# Designing a minibinder against G10 protein

The target is the G10 protein from Chlamydomonadales, an order of green algae. Its binding site is mostly helical, with hydrophobic side chains bordered by charged, largely acidic ones.

Target sequence: MSLRRKLKGKKPPEGWELIEEVIEDFEQQLKEAVNEEHEGKRKTELTWKIHRLHWEKNRFIYDLMYQRKVMSRELFEWLVREKVADGSLIAKWRKPGYEILCSMLAIQKGNHNFGTTSHCRVPLRARAKQQRITPDVQTGCISCASGDGK

The starting design is a 92-residue minibinder that meets this site with its first two helices.

Starting sequence: NREKLRKIFIILLMMLPYSKERAKSTFKRIVKNISSKEGLELFIEVIEEFIEELKEELDDADDDDDDDDVEYIREQIEFANEMIEKIRKKLQ

Predicted starting complex, target first:
């Protein structure tokens, strides 16, 4: 179901019209990636693309709300309520140590055999000199620890 | 309203990494809805103020040798100049 159909008949807060087209582009790209993944080819690349698109969509919203402070509280809360924005991920970005967290999956103990966090949570500077830098299997993230990005 | 136009332009600049085409499309729609010459001239003033701010950020990024930031800021300045020219053409 497209975002436009999902939101049909709802009255968005002021400001939605400015970001609507960009958000719809993200949603369309996500829809296409999910459809291609279900067809079974390039599964790893498409799974990583889905995580990247989800992160980028939500990062755009986070930056408008918390970095540039140009989004109203009403619009932000509406986006979370309508499940356009991932409220859990955005909330984590506001916490020290998680400012660029790639996915909630990276910190969910139930997703790992030993109840540990994903390797991408280990800062690059703290990894062993000879350790290979490999992407996370689920998300494709190389590093999202504090200090590994801007 | 100057503050509102400033916020709108910040939103447009934030779109650039994701879709320059959507930023341009949104800008055209906003400009079309500004009915007065004075409003259009105010938007030019707002964008010109942003260009000066971006030039300062460009100098800072250049001093830090952050090549990715330099390229991004140059793209923002280029976009801002293009938008001013679109408004000036509408004023003709």
């Amino acid at each position: 179901m497209s975002l436009r159909r999902k939101l049909k008949g709802k009255k968005p807060p002021e400001g939605w019209e400015l970001i609507e087209e960009v958000i719809e582009d993200f949603e369309q790209q996500l829809k296409e990636a999910v459809n291609e993944e279900h067809e079974g080819k390039r599964k790893t690349e498409l799974t990583w693309k889905i995580h990247r698109l989800h992160w980028e969509k939500n990062r755009f919203i986070y930056d408008l709300m918390y970095q540039r402070k140009v989004m109203s509280r009403e619009l932000f809360e509406w986006l979370v309520r309508e499940k356009v924005a991932d409220g859990s991920l955005i909330a984590k970005w506001r916490k020290p140590g998680y400012e660029i967290l790639c996915s909630m999956l990276a910190i969910q103990k139930g997703n790992h055999n030993f109840g540990t966090t994903s390797h991408c949570r280990v800062p690059l500077r703290a990894r062993a000199k000879q350790q290979r830098i490999t992407p996370d299997v689920q998300t494709g993230c190389i590093s999202c620890a504090s200090g590994d990005g801007k | 309203n100057r503050e509102k136009l400033r916020k709108i332009f910040i939103i447009l600049l934030m779109m650039l990494p994701y879709s320059k085409e959507r930023a341009k499309s949104t800008f055209k729609r906003i400009v079309k809805n500004i009915s007065s010459k004075e409003g259009l001239e105010l938007f030019i003033e707002v964008i010109e103020e942003f260009i000066e701010e971006l030039k300062e950020e460009l100098d800072d990024a250049d001093d830090d040798d952050d090549d990715d930031d330099v390229e991004y800021i140059r793209e923002q300045i280029e976009f801002a100049n293009e938008m001013i020219e679109k408004i000036r053409k509408k004023l003709q």

Every structure and every effect on binding described here is computed, not measured.

## Round 1

What happens when the binder changes lysine 4 to arginine and arginine 29 to phenylalanine?

Predicted affinity is far lower, and the binder cannot be placed reliably. Lys4, in helix 1, loses its modelled salt bridge to target Glu14. In helix 2, phenylalanine can replace neither Arg29's salt bridge to target Glu21 nor its hydrogen bond to the target's Glu17 backbone, which may contribute.

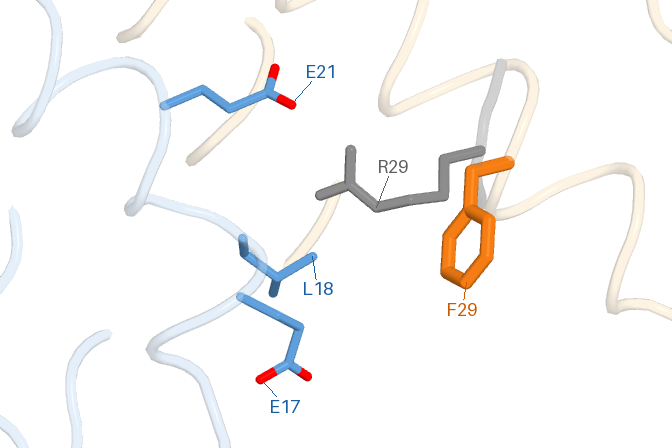
Arginine 29 to phenylalanine near target Glu17, Leu18 and Glu21, with the old side chain gray, the new one orange and target residues blue. In every panel, a dashed line is a polar contact in that particular model; the description keeps to bonds found in a majority of the models.

## Round 2

How does the binder fare with tyrosine 18 to histidine and arginine 22 to glutamine?

It underperforms in silico. In helix 1, His18 retains tyrosine's contacts with target Phe26 and Phe60 but trades Glu56 for Val22. In helix 2, neutral Gln22 touches only target Glu21, giving up Val22 and a salt bridge to Asp25.

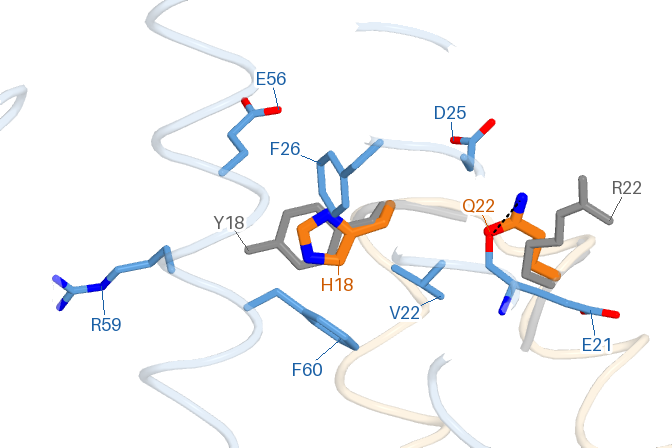
Tyrosine 18 to histidine and arginine 22 to glutamine near target Glu21, Asp25, Phe26 and Phe60.

## Round 3

What follows from lysine 7 to leucine with aspartate 66 to glutamine?

Computed binding goes down sharply, leaving no trustworthy model of the complex. In the running best, Lys7 of helix 1 rests on target Val70, while the binder's loop residue Asp66 has no lasting contact. Position 7 is thus the likelier cause, though it is not isolated.

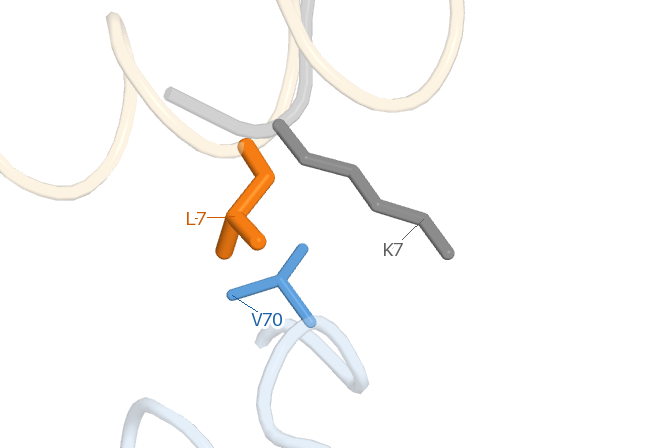
Lysine 7 to leucine beside target Val70.

## Round 4

What is the effect of isoleucine 10 to threonine and serine 25 to arginine?

The pair is expected to reduce affinity. Thr10, in helix 1, keeps isoleucine's contacts with target Arg68 and Val70. Arg25, in helix 2, replaces a hydrogen bond to target Glu21 with a salt bridge. These contacts do not explain the decline.

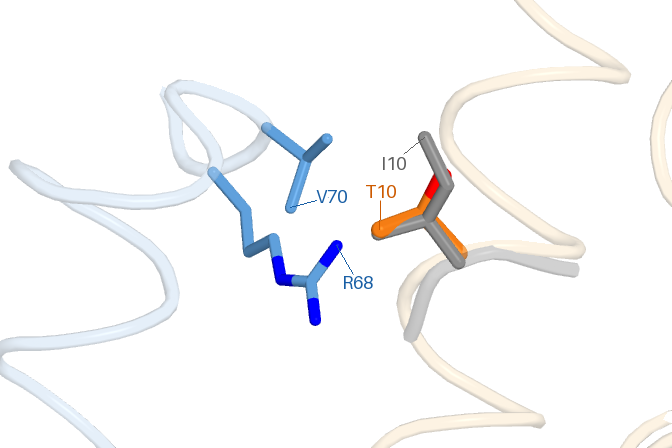
Isoleucine 10 to threonine beside target Arg68 and Val70.

## Round 5

What comes of methionine 15 to glutamine with serine 25 to lysine?

The modelled interaction gets stronger, and this design replaces the start as the running best. Gln15, in helix 1, preserves methionine's packing against target Val22 and Phe60, while its amide adds a hydrogen bond to the target's Leu18 backbone. Lys25 lies against target Glu21, exchanging serine's hydrogen bond for a salt bridge.

Elsewhere, binder Ile8 gains contact with target Leu18, and binder Arg22 gains a salt bridge to target Glu21. Either substitution could account for the improvement.

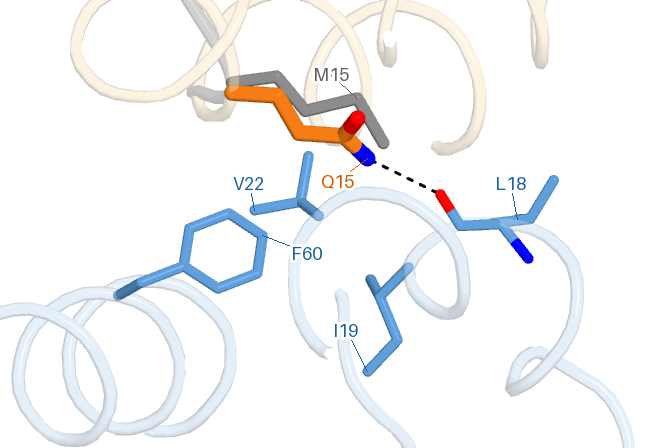
Methionine 15 to glutamine among target Leu18, Ile19, Val22 and Phe60.

## Round 6

How about isoleucine 10 to methionine and lysine 25 to tyrosine?

Predicted affinity is about the same, so neither is kept. Met10 touches target Arg68 but no longer Val70. Tyr25 leans on target Glu21 without lysine's salt bridge, suggesting that this charge pair is dispensable.

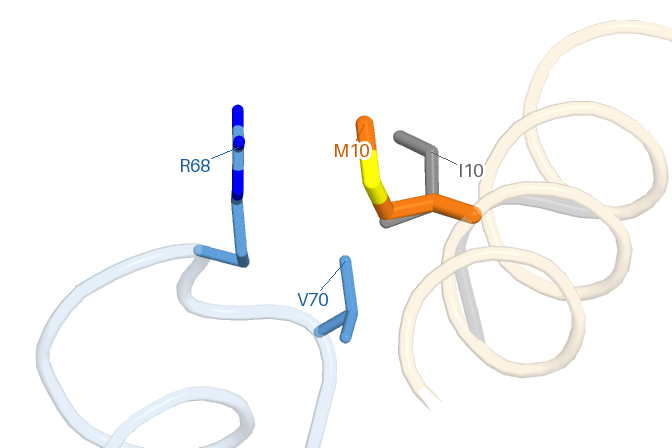
Isoleucine 10 to methionine beside target Arg68 and Val70.

## Round 7

What do tyrosine 18 to threonine and arginine 22 to asparagine do?

They are expected to reduce affinity greatly. Thr18 reaches target Phe26 but not Glu56 or Phe60. Asn22 still touches target Glu21, but loses Val22 and the salt bridges to Glu21 and Asp25. The shorter side chains probably leave too much of the site uncovered.

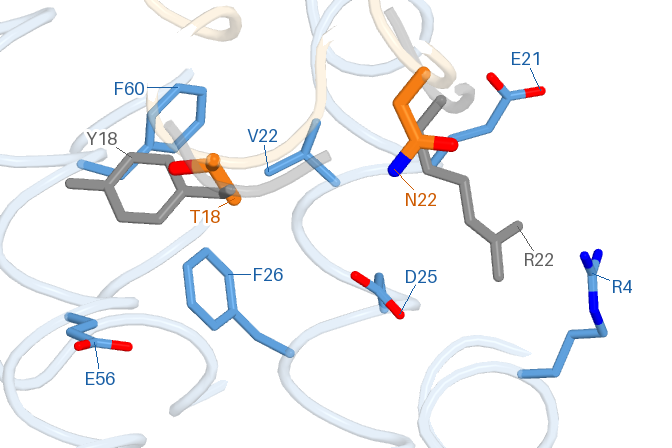
Tyrosine 18 to threonine and arginine 22 to asparagine near target Glu21, Asp25, Phe26 and Phe60.

## Round 8

Where do lysine 25 to alanine and threonine 26 to tyrosine lead?

The design underperforms badly in silico, with no dependable bound arrangement. Ala25 cannot form a salt bridge to target Glu21. In the running best, Thr26 of helix 2 sits against target Leu18, where a bulky ring may not fit.

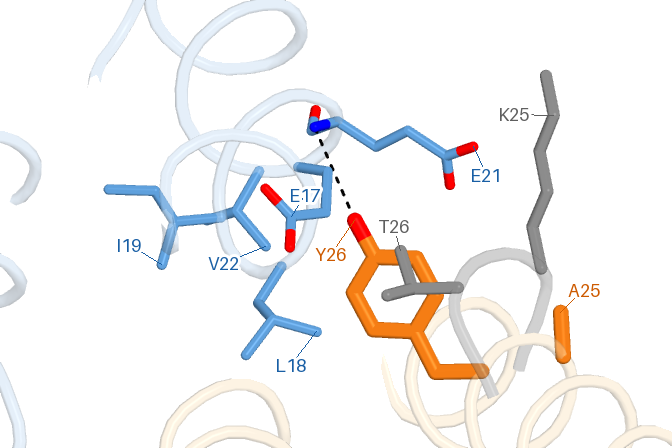
Lysine 25 to alanine and threonine 26 to tyrosine near target Leu18, Glu21 and Val22.

## Round 9

What happens with lysine 7 to arginine and isoleucine 10 to threonine?

Computed binding goes up, and both substitutions join the running best. Arg7 still meets target Val70, and Thr10 still meets target Arg68 and Val70, so the contacts offer no clear reason. Thr10 also appears in the unsuccessful pair of round 4, so the accompanying changes seem to matter.

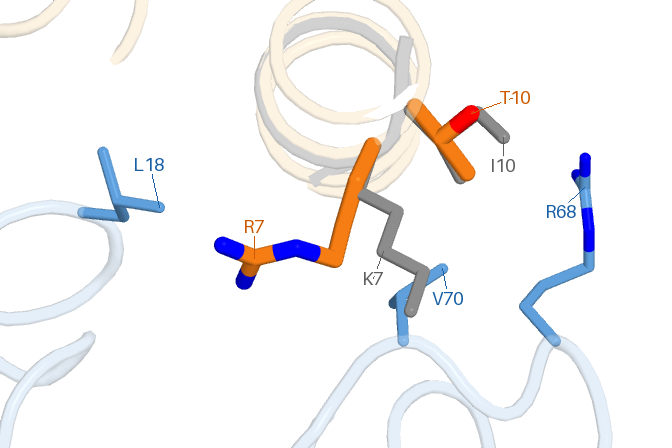
Lysine 7 to arginine and isoleucine 10 to threonine near target Leu18, Arg68 and Val70.

## Round 10

How does the design respond to arginine 7 to isoleucine and lysine 25 to arginine?

The modelled interaction gets much weaker. Ile7 still touches target Val70. Arg25 keeps the salt bridge to target Glu21 but not the packing, and binder Arg22 loses its own bridge to that glutamate. Together with round 3, this hints that branched hydrophobic residues suit position 7 poorly.

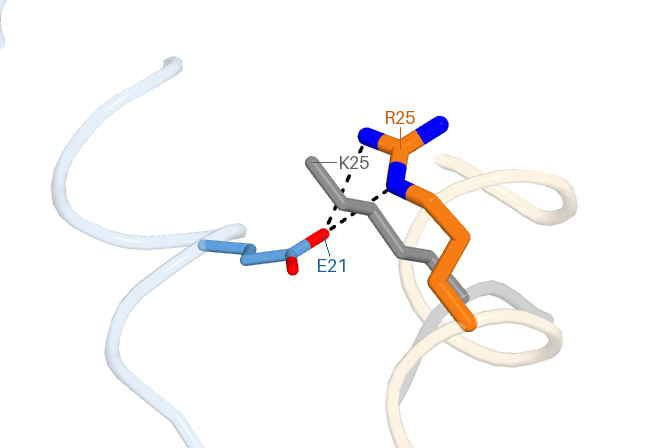
Lysine 25 to arginine beside target Glu21.

## Round 11

What results from arginine 22 to alanine and isoleucine 30 to valine?

This design outperforms the running best in silico and takes its place. Ala22 nestles against target Glu21 and Val22, giving up arginine's salt bridges to Glu21 and Asp25 and its hydrogen bond to the Glu21 backbone. Val30, in helix 2, only grazes target Leu18, where isoleucine makes fuller contact. Binder Lys25 also loses its salt bridge.

Lost contacts do not explain a gain, though smaller side chains may let helix 2 settle more comfortably.

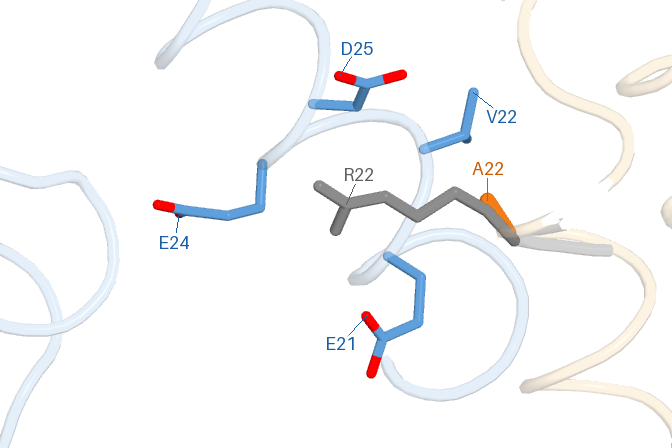
Arginine 22 to alanine near target Glu21, Val22, Glu24 and Asp25.

## Round 12

What about glutamine 15 to methionine with serine 19 to valine?

Predicted affinity is much lower. Met15 keeps the packing against target Val22 and Phe60 but loses the hydrogen bond to the Leu18 backbone. In a binder loop, Val19 presses on target Asp25, which serine only brushes. The missing bond could be costly, as could a nonpolar group beside a charge.

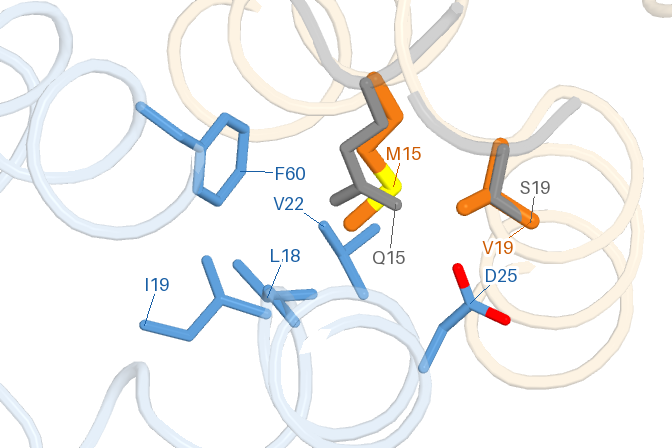
Glutamine 15 to methionine and serine 19 to valine near target Leu18, Val22, Asp25 and Phe60.

## Round 13

How do tyrosine 18 to lysine and arginine 29 to lysine compare with the running best?

Computed binding goes down. Lys18 lies along target Val22, Phe26 and Phe60 and adds a salt bridge to Glu56, but offers no aromatic ring. Lys29 keeps the bridge to target Glu21 while losing the hydrogen bond to the Glu17 backbone, perhaps because making both takes arginine's broader head group.

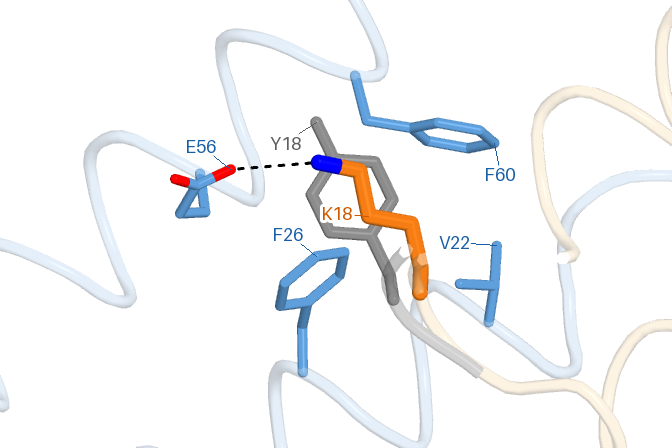
Tyrosine 18 to lysine among target Val22, Phe26, Glu56 and Phe60.

## Round 14

What follows from isoleucine 11 to valine and tyrosine 18 to arginine?

The pair is expected to reduce affinity substantially. Val11, in helix 1, retains contact with target Leu18, Leu64 and Val70. Arg18 trades target Phe60 for Val22 and forms a salt bridge to Glu56, while binder Lys25 regains its bridge to target Glu21. The added charge pairs apparently cannot offset the altered packing.

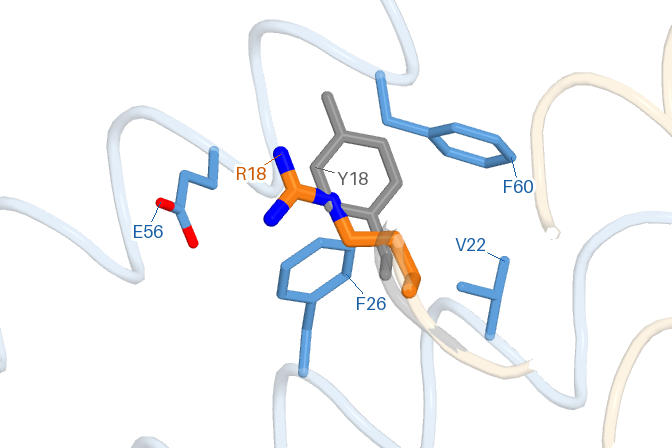
Tyrosine 18 to arginine among target Val22, Phe26, Glu56 and Phe60.

## Round 15

What is the effect of aspartate 65 to glycine and glutamine 76 to histidine?

Computed binding is essentially unchanged, and the running best stays. Neither binder position, 65 in a loop or 76 in helix 4, touches the target consistently before or after.

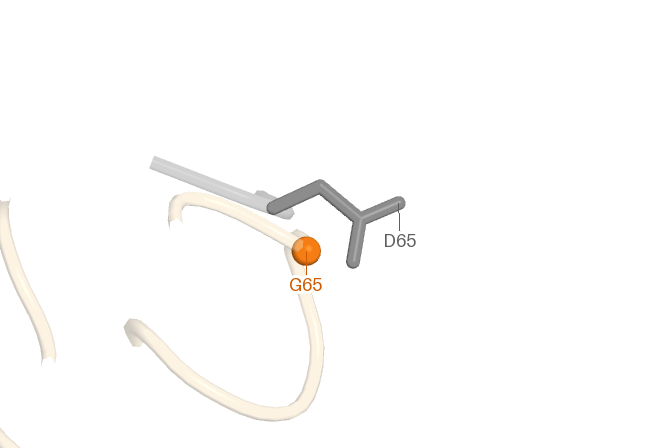
Aspartate 65 to glycine, with no target residue close enough to show.

## Round 16

What comes of isoleucine 8 to tryptophan and tyrosine 18 to phenylalanine?

The design underperforms by a wide margin in silico. Trp8, in helix 1, still touches target Leu18, Phe18 keeps tyrosine's partners, and binder Lys25 regains its bridge to target Glu21. The contacts leave the loss unexplained, with tryptophan's bulk and the missing hydroxyl both possible causes.

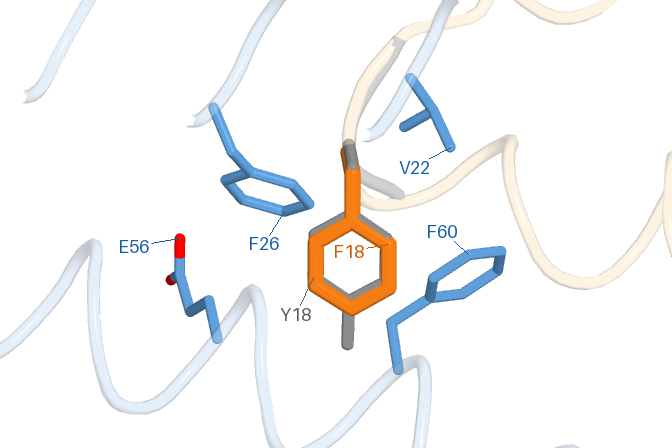
Tyrosine 18 to phenylalanine among target Val22, Phe26, Glu56 and Phe60.

## Round 17

How does the binder fare with arginine 7 to tyrosine and tyrosine 18 to asparagine?

The modelled interaction gets far weaker. Tyr7 adds contact with target Leu18 and a hydrogen bond to the Val70 backbone. However, Asn18 retains only target Phe26, and binder Ile11 parts from target Leu64. The lost packing plausibly outweighs the additions.

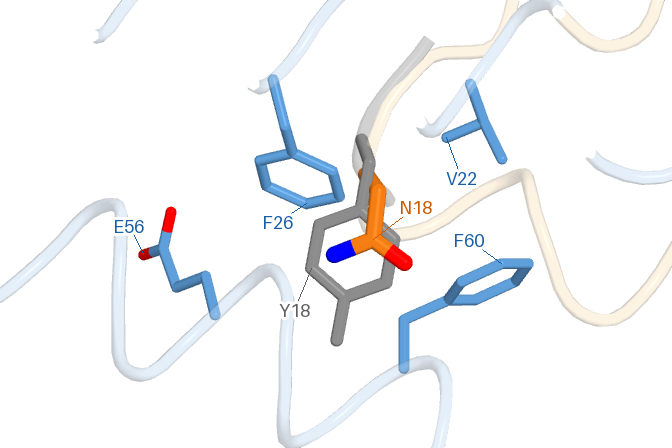
Tyrosine 18 to asparagine among target Val22, Phe26, Glu56 and Phe60.

## Round 18

What do leucine 12 to alanine and valine 30 to tyrosine do?

Predicted affinity is far lower, and the binder's placement becomes uncertain. In the running best, Leu12 of helix 1 and Val30 of helix 2 only skim target Leu18. A cavity at one position or crowding at the other might disturb how these helices fit together.

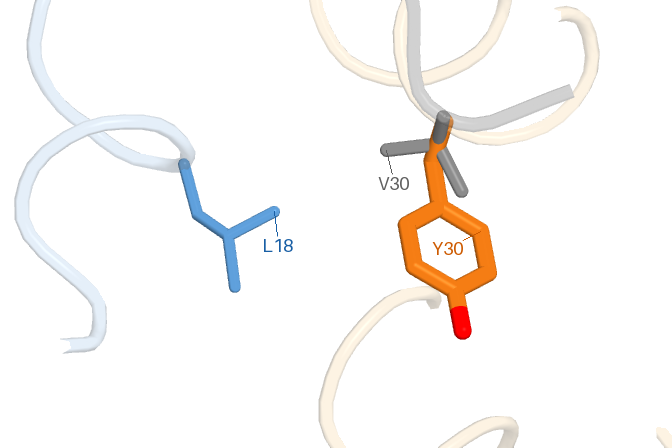
Valine 30 to tyrosine beside target Leu18.

## The overall best design

The design from round 11 is the overall best, with far higher predicted affinity than the start and a confidently modelled interface. It carries Gln15 and Lys25 from round 5, Arg7 and Thr10 from round 9, and Ala22 and Val30 from round 11.

Final sequence: NREKLRRIFTILLMQLPYSKEAAKKTFKRVVKNISSKEGLELFIEVIEEFIEELKEELDDADDDDDDDDVEYIREQIEFANEMIEKIRKKLQ

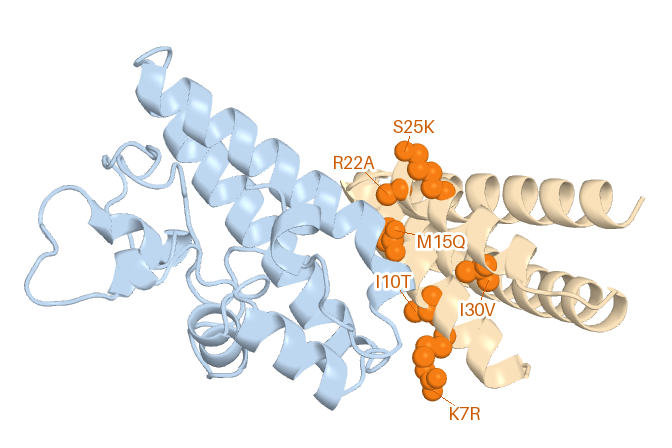
The final complex, with the target pale blue, the binder pale orange and side chains that differ from the start as orange spheres.

## What this target wants from a binder

The predictions favor a first helix that covers the target's hydrophobic patch, with binder Ile8, Ile11 and Met14 together spanning target Leu18, Leu64 and Val70. At the edge, binder Arg7 and Thr10 lie against target Val70. Glutamine suits binder position 15, combining packing with a backbone hydrogen bond. Tyrosine is preferred at position 18, against target Phe26, Glu56 and Phe60: every design replacing it fares worse, though each also carries a second substitution.

On helix 2, the predictions favor compact residues at positions 22, 26 and 30, and arginine at 29 to engage target Glu21 and the Glu17 backbone. With the same caution about paired substitutions, they disfavor bulky rings at binder positions 8, 26 and 30, and leucine or isoleucine at 7. Although the site is rich in acidic residues, extra salt bridges do not reliably raise predicted affinity.